Interviewer: The target is a pyridoxamine 5'-phosphate oxidase N-terminal domain-containing protein from Actinomycetota: MPSIDSEDARQRFASARVATLGTTNPAGEVDLVPITFAVDDDRLVSAVDHKPKTTVRLQRLDNIRANPRVTVLAHRYDEEWDGLWWVRVRGDARVVSTGQHHRQAVDSLVAKYPQLVDTPPTGSVIIVEIDEWLAWTARRSEQAGG

The starting antibody Fv, with each chain numbered sequentially, is: VH: QVQLQESGPGLVKPSETLSLTCTVSGFSLIDTLLHWVRQAPGKGLEWLGVIDIDGNTDYNTPFTSRLTISVDTSKNQFSLKLSSVTAADTAVYYCARGVERVIDHWGQGTLVTVSS VL: EIVLTQSPDFQSVTPKEKVTITCRASQSVYIYLHWYQQKPDQSPKLLIKHASQLESGIPSRFSGSGSGTDFTLTINSLEAEDAATYYCQQTNSYPWTFGQGTKLEIK

A model of the two together, with the target as the first chain:
């Protein structure tokens, strides 16, 4: 099955406001959680944001530290089924809580989500180095319909 | 009962490497950062740098070429190495815990004297 | 680098007086400004975090105010045990920086 145009897939994924992150837990099962995220080329970043006074051990971070291989899915459901699509990326994730890559990740998220301008993420960030893109769209070729 | 304890030699010769260890207990390292701060005798506080449990660091600008901070989570230890020391590096060195962008606990500090 | 300037550098004060220490940042640090107390031969101790939040276990005579570039630490009724050096610190951006300190002594 051929993938769609890589520029189209990247544009759809980067524009999505929510995606689903899949990580592998200690039992070997997939844990799925919704994330907000930003993408630059083949790098995905997502912040883990908790209220100040709360220290919570997040299963997704422990999963990544034990097994860095993750999957992220963005999709669109539409009652007009010609508008359906999904994009799935895979890559190796790491957790970053300080340093230049943390600052760059926060800047990317603030640029995408106006809600973060006055309250930027201060906690850990997940950074995924994407090495696999797969996409599907129901929409007929743009060349066929104009 | 958050505890941070600095350890290492109190005397270091000029041009050598200052090496300190901070041993921590009584808290989870998740969502925390370890900072190193120093204070020359009779002077103010100087922030040196920070590390997370995954090994990512930020250093204060004057120290970027001489300072290395590292972590060993299996031992609950963080380390500081400062190379090519001079008398200007004589100070009390603190390790400290950062949570939610604030340092909320400090070790007792250890004096390191750089002397011929 | 964000520079924090405290005023005054030194103040000799009488018990029960109200003491005000200021900290001015060279650019906005929003609410990421904190206050520490350091007594002779002791480690710093956190008093106020995020501009105005009193740390647990700190006496209520201490309070903090401000945002952006101008911040104030207030001791409403000074006690003899409050003789110490006080530092502000910003954590808005790296490198984190401290003010030069304000030394309070008891007359």

Designer: All structures and changes in binding here are computed predictions, not measurements.

Interviewer: What happens on changing heavy-chain isoleucine 53 to tryptophan?

Designer: Predicted affinity is about the same, so the starting design remains the running best. Both side chains rest against target Arg65. The larger ring finds no new partner, and heavy-chain Leu33 loses its contact with target Thr98.

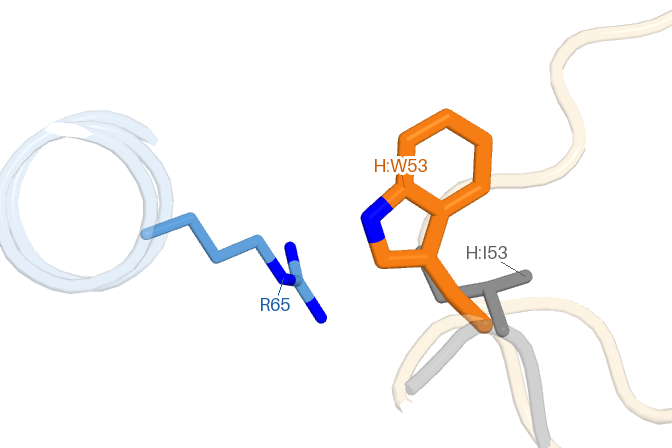
Heavy-chain isoleucine 53 to tryptophan beside target Arg65, with the old side chain gray, the new one orange and the target blue. Each close-up shows one of several predicted models, with close polar atoms joined by dashes; the discussion ignores those that don't recur across predictions.

Interviewer: And heavy-chain isoleucine 53 to valine and glutamate 100 to aspartate, with light-chain tyrosine 32 to arginine?

Designer: Predicted affinity decreases, and none is kept. Beforehand, heavy-chain Ile53 lies against target Arg65, while heavy-chain Glu100 and light-chain Tyr32 only graze target Lys51 and Thr122, respectively. The variant cannot be placed reliably, and no single replacement can be blamed.

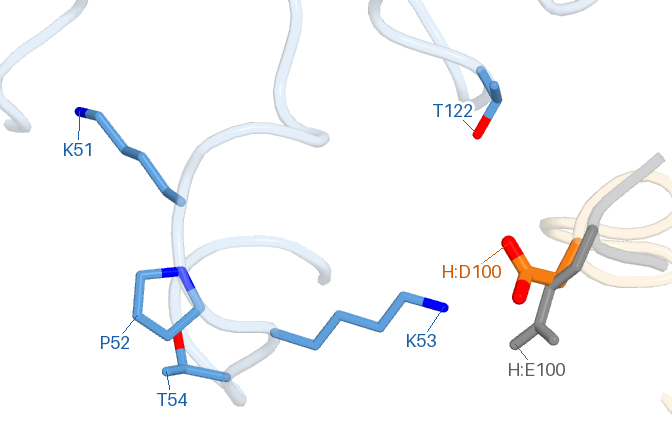
Heavy-chain glutamate 100 to aspartate, with target Lys51, Pro52, Lys53 and Thr122.

Interviewer: What about heavy-chain aspartate 52 to tyrosine?

Designer: Predicted affinity decreases sharply, so aspartate stays. It fits against target Ser97 and Thr98 and hydrogen-bonds to their backbone. The variant has no dependable pose, but a bulky ring probably cannot reproduce the grip of a short carboxylate on this loop.

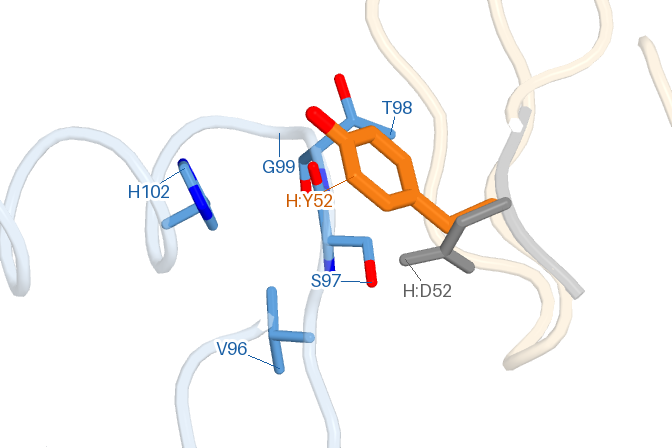
Heavy-chain aspartate 52 to tyrosine, overlaid on the earlier pose near target Ser97 and Thr98.

Interviewer: What does heavy-chain isoleucine 30 to proline do?

Designer: It increases predicted affinity, giving a new running best. Isoleucine brushes target Asp62 and Arg65, and proline brushes Arg57 and Arg65. Such faint contacts explain little, though proline's constrained backbone may help shape the first heavy-chain binding loop.

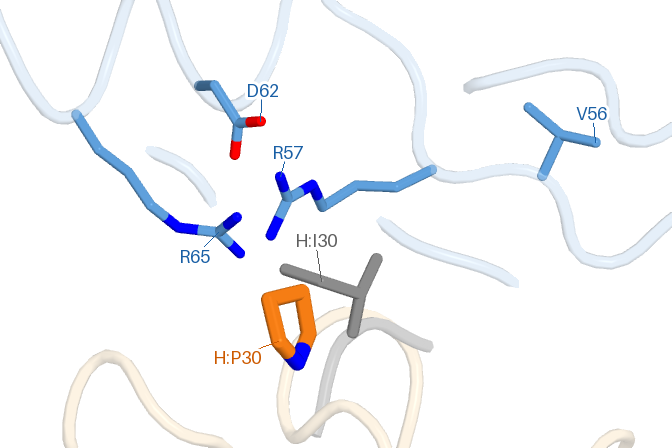
Heavy-chain isoleucine 30 to proline, with target Arg57, Asp62 and Arg65.

Interviewer: Next is heavy-chain threonine 57 to serine, with light-chain alanine 51 to serine and asparagine 92 to leucine.

Designer: Together they decrease predicted affinity and are set aside. Heavy-chain Ser57 keeps marginal contact with target Thr98 and Gly99 and just reaches Gln100. Light-chain Leu92 newly grazes target Pro120, while light-chain position 51 has no stable partner either way. These contacts do not account for the decrease.

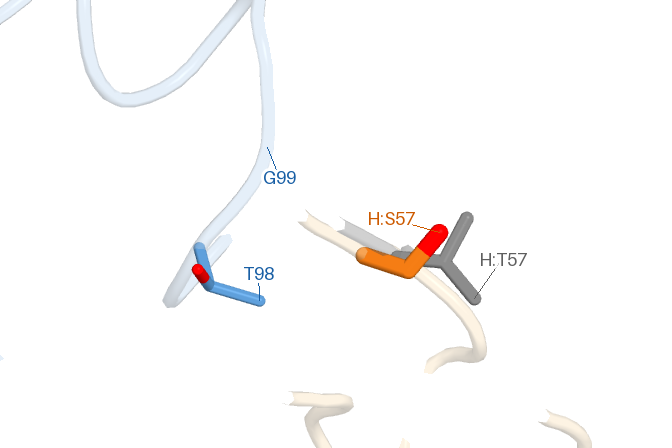
Heavy-chain threonine 57 to serine, with target Thr98 and Gly99.

Interviewer: How does heavy-chain isoleucine 53 to glycine fare?

Designer: There is a large decrease in predicted affinity, so isoleucine stays. Glycine removes the side chain that meets target Arg65, and the pose becomes uncertain. Since tryptophan is tolerated, this position may need bulk against the arginine, or glycine may make the loop too flexible.

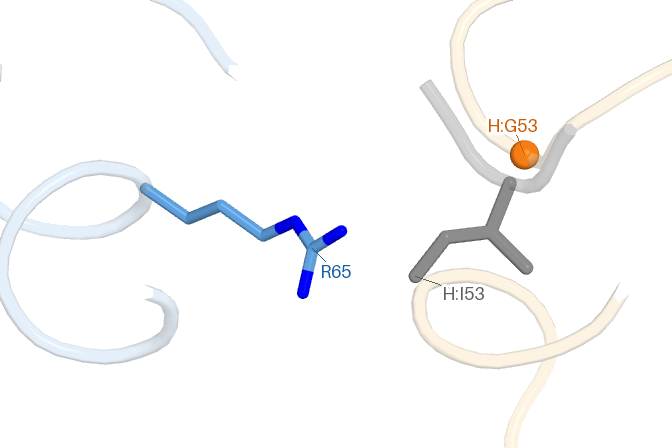
Heavy-chain isoleucine 53 to glycine, beside target Arg65.

Interviewer: And heavy-chain aspartate 52 to glutamate and glutamate 100 to aspartate, plus light-chain tyrosine 30 to phenylalanine?

Designer: Predicted affinity decreases greatly, and the running best stands. In it, heavy-chain Glu100 and light-chain Tyr30 only skim target Thr55 and Asp118, respectively, whereas heavy-chain Asp52 bonds to the target backbone. Glutamate keeps the charge but may be too long for those bonds. With three replacements and no trustworthy pose, that remains a guess.

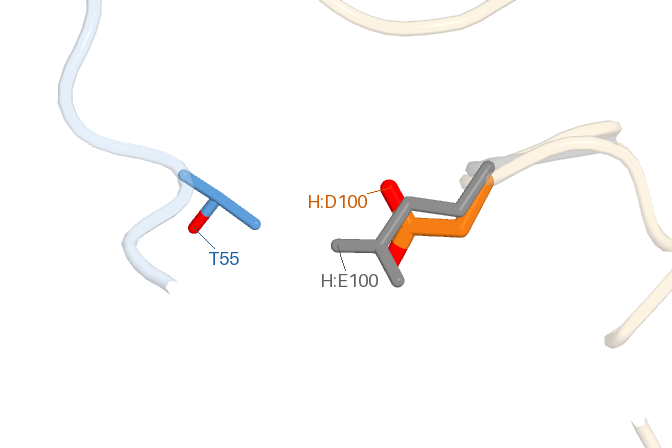
Heavy-chain glutamate 100 to aspartate, overlaid on the earlier pose near target Thr55.

Interviewer: What follows from light-chain proline 95 to threonine?

Designer: Predicted affinity increases, and this joins heavy-chain Pro30 in the running best. Neither residue at 95 steadily touches the target, but the pose shifts. Heavy-chain Pro30 settles against target Leu61 and Arg65, and heavy-chain Arg101 gains a hydrogen bond to the backbone of target Thr122.

In exchange, heavy-chain Asp52 and Asn56 lose their bonds to the backbone of target Thr98 and Val95, and heavy-chain Asp54 loses its salt bridge to target Arg65. The benefit appears indirect, perhaps from a less constrained light-chain loop letting the antibody reseat.

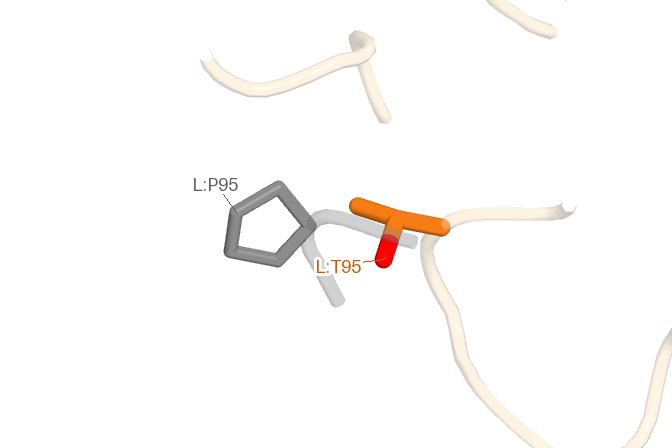
Light-chain proline 95 to threonine, with no target residue close enough to draw.

Interviewer: What about heavy-chain threonine 57 to serine and arginine 101 to leucine, with light-chain tyrosine 32 to leucine?

Designer: This step decreases predicted affinity and is dropped. Heavy-chain Arg101 and light-chain Tyr32 both touch and hydrogen-bond to target Thr122 in the running best. Leucine side chains cannot make those bonds, and only the one at 101 stays in contact. Heavy-chain position 57 changes little.

As the pose moves, heavy-chain Asp54 regains target Arg65, but heavy-chain Pro30 loses packing and Asp58 loses its salt bridge to target Arg103. The missing bonds to Thr122 are a plausible cause, though not an isolated one.

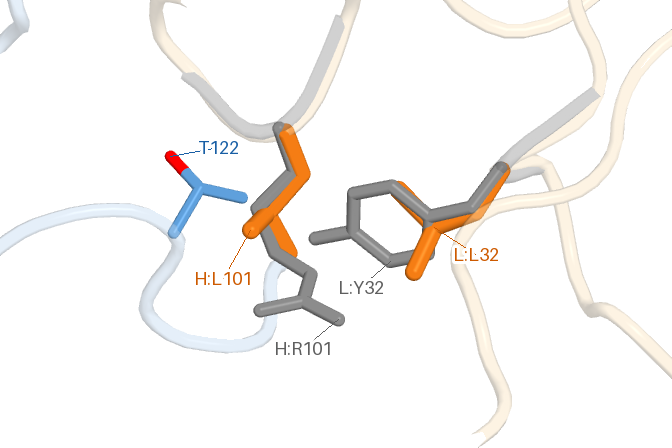
Heavy-chain arginine 101 to leucine and light-chain tyrosine 32 to leucine near target Thr122, with the old binder overlaid on the new pose.

Interviewer: And changing heavy-chain proline 30 to isoleucine, the original residue?

Designer: Predicted affinity decreases, so proline stays. It lies against Leu61, Asp62 and Arg65 on a target helix, and isoleucine keeps only Leu61 and Arg65. Both hydrogen bonds to target Thr122 also disappear, suggesting that proline helps position the wider interface.

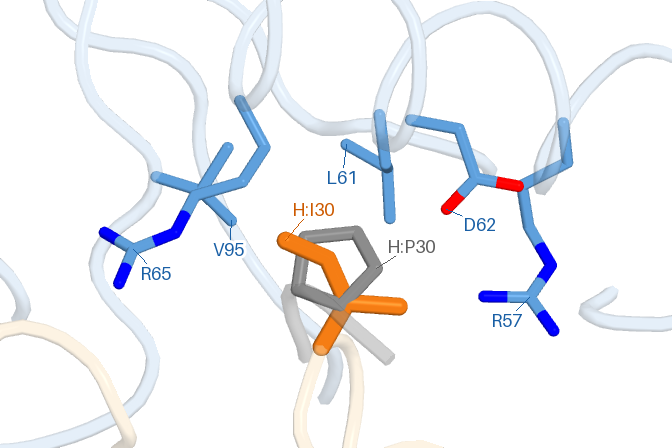
Heavy-chain proline 30 to isoleucine, with target Leu61, Asp62 and Arg65.

Interviewer: How about heavy-chain aspartate 52 to proline?

Designer: A steep decrease in predicted affinity rules it out. Aspartate still bonds to the backbone of target Ser97 and touches Thr98, while the variant finds no convincing placement. Proline, like tyrosine, lacks the carboxylate, and it may also distort the binding loop.

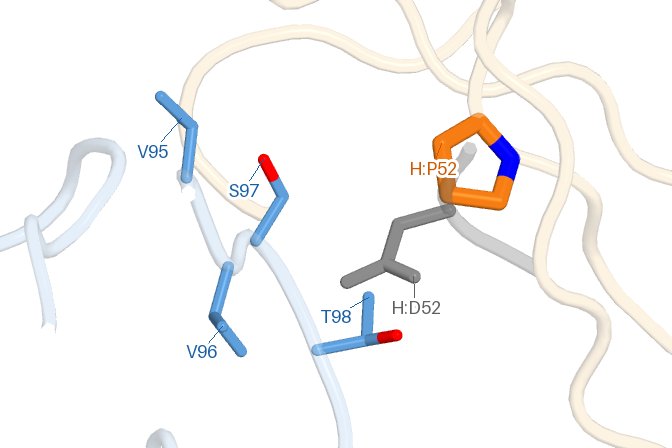
Heavy-chain aspartate 52 to proline, with target Val95 through Thr98.

Interviewer: Next is heavy-chain phenylalanine 27 to histidine, with light-chain glutamine 53 to aspartate and tyrosine 94 to histidine.

Designer: Predicted affinity decreases, leaving the running best unchanged. Of these, only light-chain Tyr94 steadily engages the target, lying against His102 and Arg103 and hydrogen-bonding to both. Histidine retains just the packing with Arg103.

The shifted pose gains salt bridges to target Arg57 and Arg65 but loses both bonds to Thr122. Histidine's shorter reach may matter, although the other replacements could act indirectly.

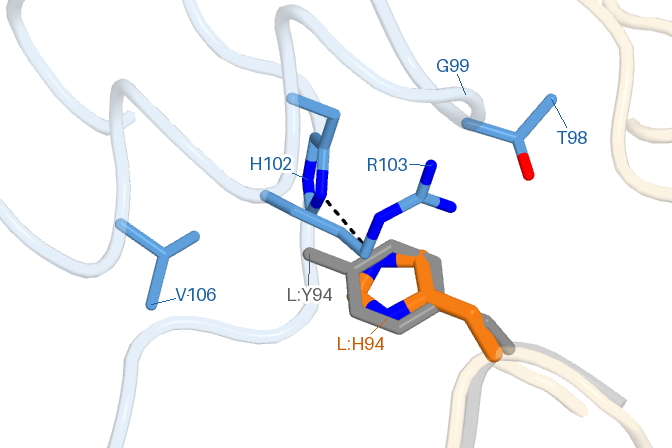
Light-chain tyrosine 94 to histidine, with target Thr98, His102 and Arg103.

Interviewer: What does heavy-chain aspartate 58 to leucine do?

Designer: It decreases predicted affinity and is not kept. Aspartate hydrogen-bonds to target Thr98 and the Gly99 backbone and forms a salt bridge with Arg103. Leucine, similar in shape but nonpolar, merely rests on Gly99. The pose shifts, recovering bonds to target Arg65 and Val95, which apparently cannot offset this and the reduced packing of heavy-chain Pro30.

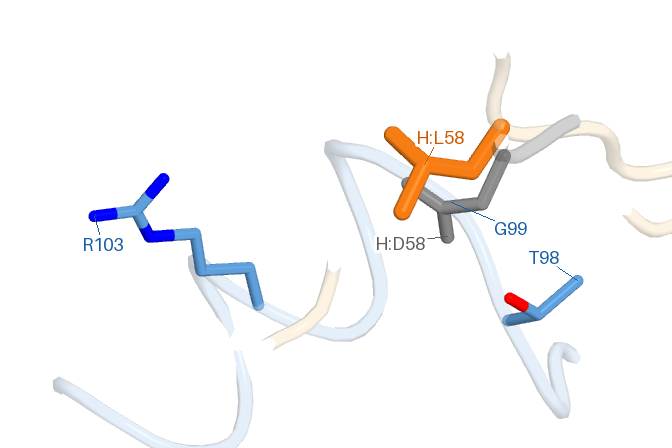
Heavy-chain aspartate 58 to leucine, with target Thr98, Gly99 and Arg103.

Interviewer: What about heavy-chain threonine 57 to serine, with light-chain alanine 51 to serine and asparagine 92 to leucine, on the present running best?

Designer: Now predicted affinity increases, and all three are carried forward. Before and after, heavy-chain position 57 grazes target Thr98 and Gly99, light-chain 92 grazes target Thr122, and light-chain 51 has no stable contact, so the contacts offer no explanation. The same trio was unfavorable before light-chain Thr95 arrived, which suggests its value depends on that replacement.

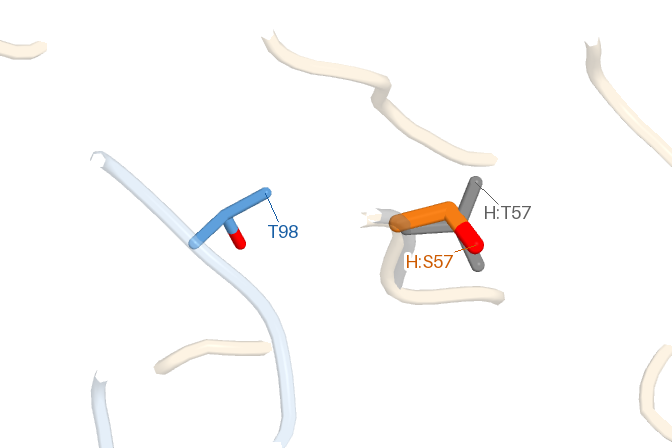
Heavy-chain threonine 57 to serine, beside target Thr98.

Interviewer: And light-chain tyrosine 94 to phenylalanine?

Designer: Predicted affinity decreases sharply, so tyrosine stays. Without the hydroxyl, the hydrogen bond to target His102 is gone, and a ring that sat against His102 and Arg103 only brushes Thr98 and Arg103. The pose moves too: heavy-chain Pro30 loses its packing on target Leu61 and Asp62, and heavy-chain Asp54 trades target Arg94 for Arg65. The hydroxyl seems to help orient the whole antibody.

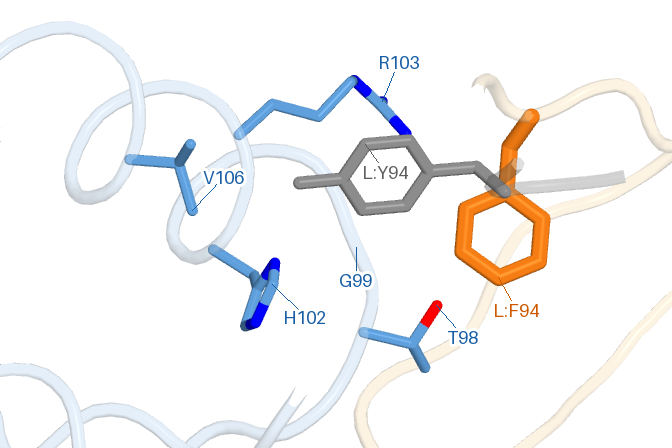
Light-chain tyrosine 94 to phenylalanine, with target Thr98, His102 and Arg103.

Interviewer: What happens with heavy-chain aspartate 31 to tyrosine?

Designer: Predicted affinity decreases, and aspartate is retained. It only skims target Arg57, Leu61, Ser97 and Ser124, whereas tyrosine lies against Leu61 and Asp62 and hydrogen-bonds to Asp62 and the Leu58 backbone. However, heavy-chain Pro30 loses those same packing partners, and heavy-chain Asp54 loses its salt bridge to target Arg94. The new contacts seem to displace more useful ones.

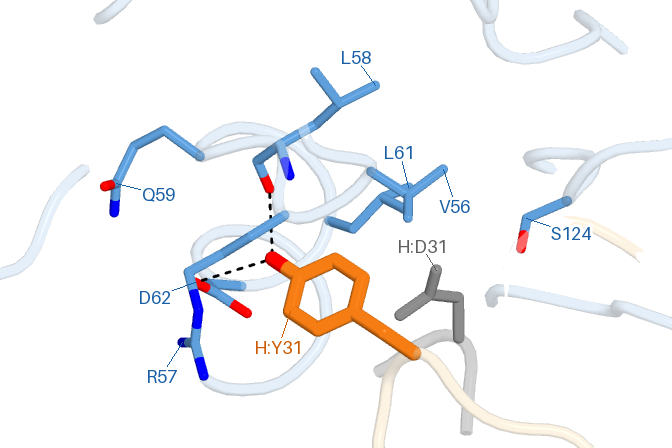
Heavy-chain aspartate 31 to tyrosine, with target Arg57, Leu58, Leu61 and Asp62.

Interviewer: Which design is best overall?

Designer: It combines heavy-chain Pro30 and Ser57 with light-chain Ser51, Leu92 and Thr95. Its predicted affinity is far above the start's, and its interface is modelled with confidence.

Its sequence is: VH: QVQLQESGPGLVKPSETLSLTCTVSGFSLPDTLLHWVRQAPGKGLEWLGVIDIDGNSDYNTPFTSRLTISVDTSKNQFSLKLSSVTAADTAVYYCARGVERVIDHWGQGTLVTVSS VL: EIVLTQSPDFQSVTPKEKVTITCRASQSVYIYLHWYQQKPDQSPKLLIKHSSQLESGIPSRFSGSGSGTDFTLTINSLEAEDAATYYCQQTLSYTWTFGQGTKLEIK

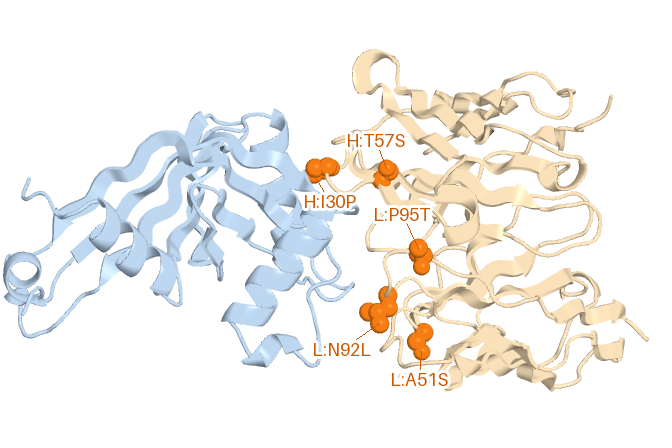
The final complex, with the target pale blue, the binder pale orange and side chains that differ from the start as orange spheres.

Interviewer: So what does this target want from a binder?

Designer: The predictions favor precise polar contacts along target Ser97 to Arg103: aspartates at heavy-chain 52 and 58, and tyrosine, hydroxyl included, at light-chain 94. Against the target helix bearing Leu61 and Arg65, they favor proline at heavy-chain 30 and a sizeable hydrophobic side chain at heavy-chain 53. Hydrogen bonds from heavy-chain Arg101 and light-chain Tyr32 to target Thr122 also look useful, though neither residue is changed alone.

Away from direct contact, they favor threonine over proline at light-chain 95, and in that setting heavy-chain Ser57 with light-chain Ser51 and Leu92 as a group. They argue against removing the anchoring carboxylates or hydroxyl, against glycine at heavy-chain 53, and against a large ring at heavy-chain 31 that competes with its neighbor for the same patch of target.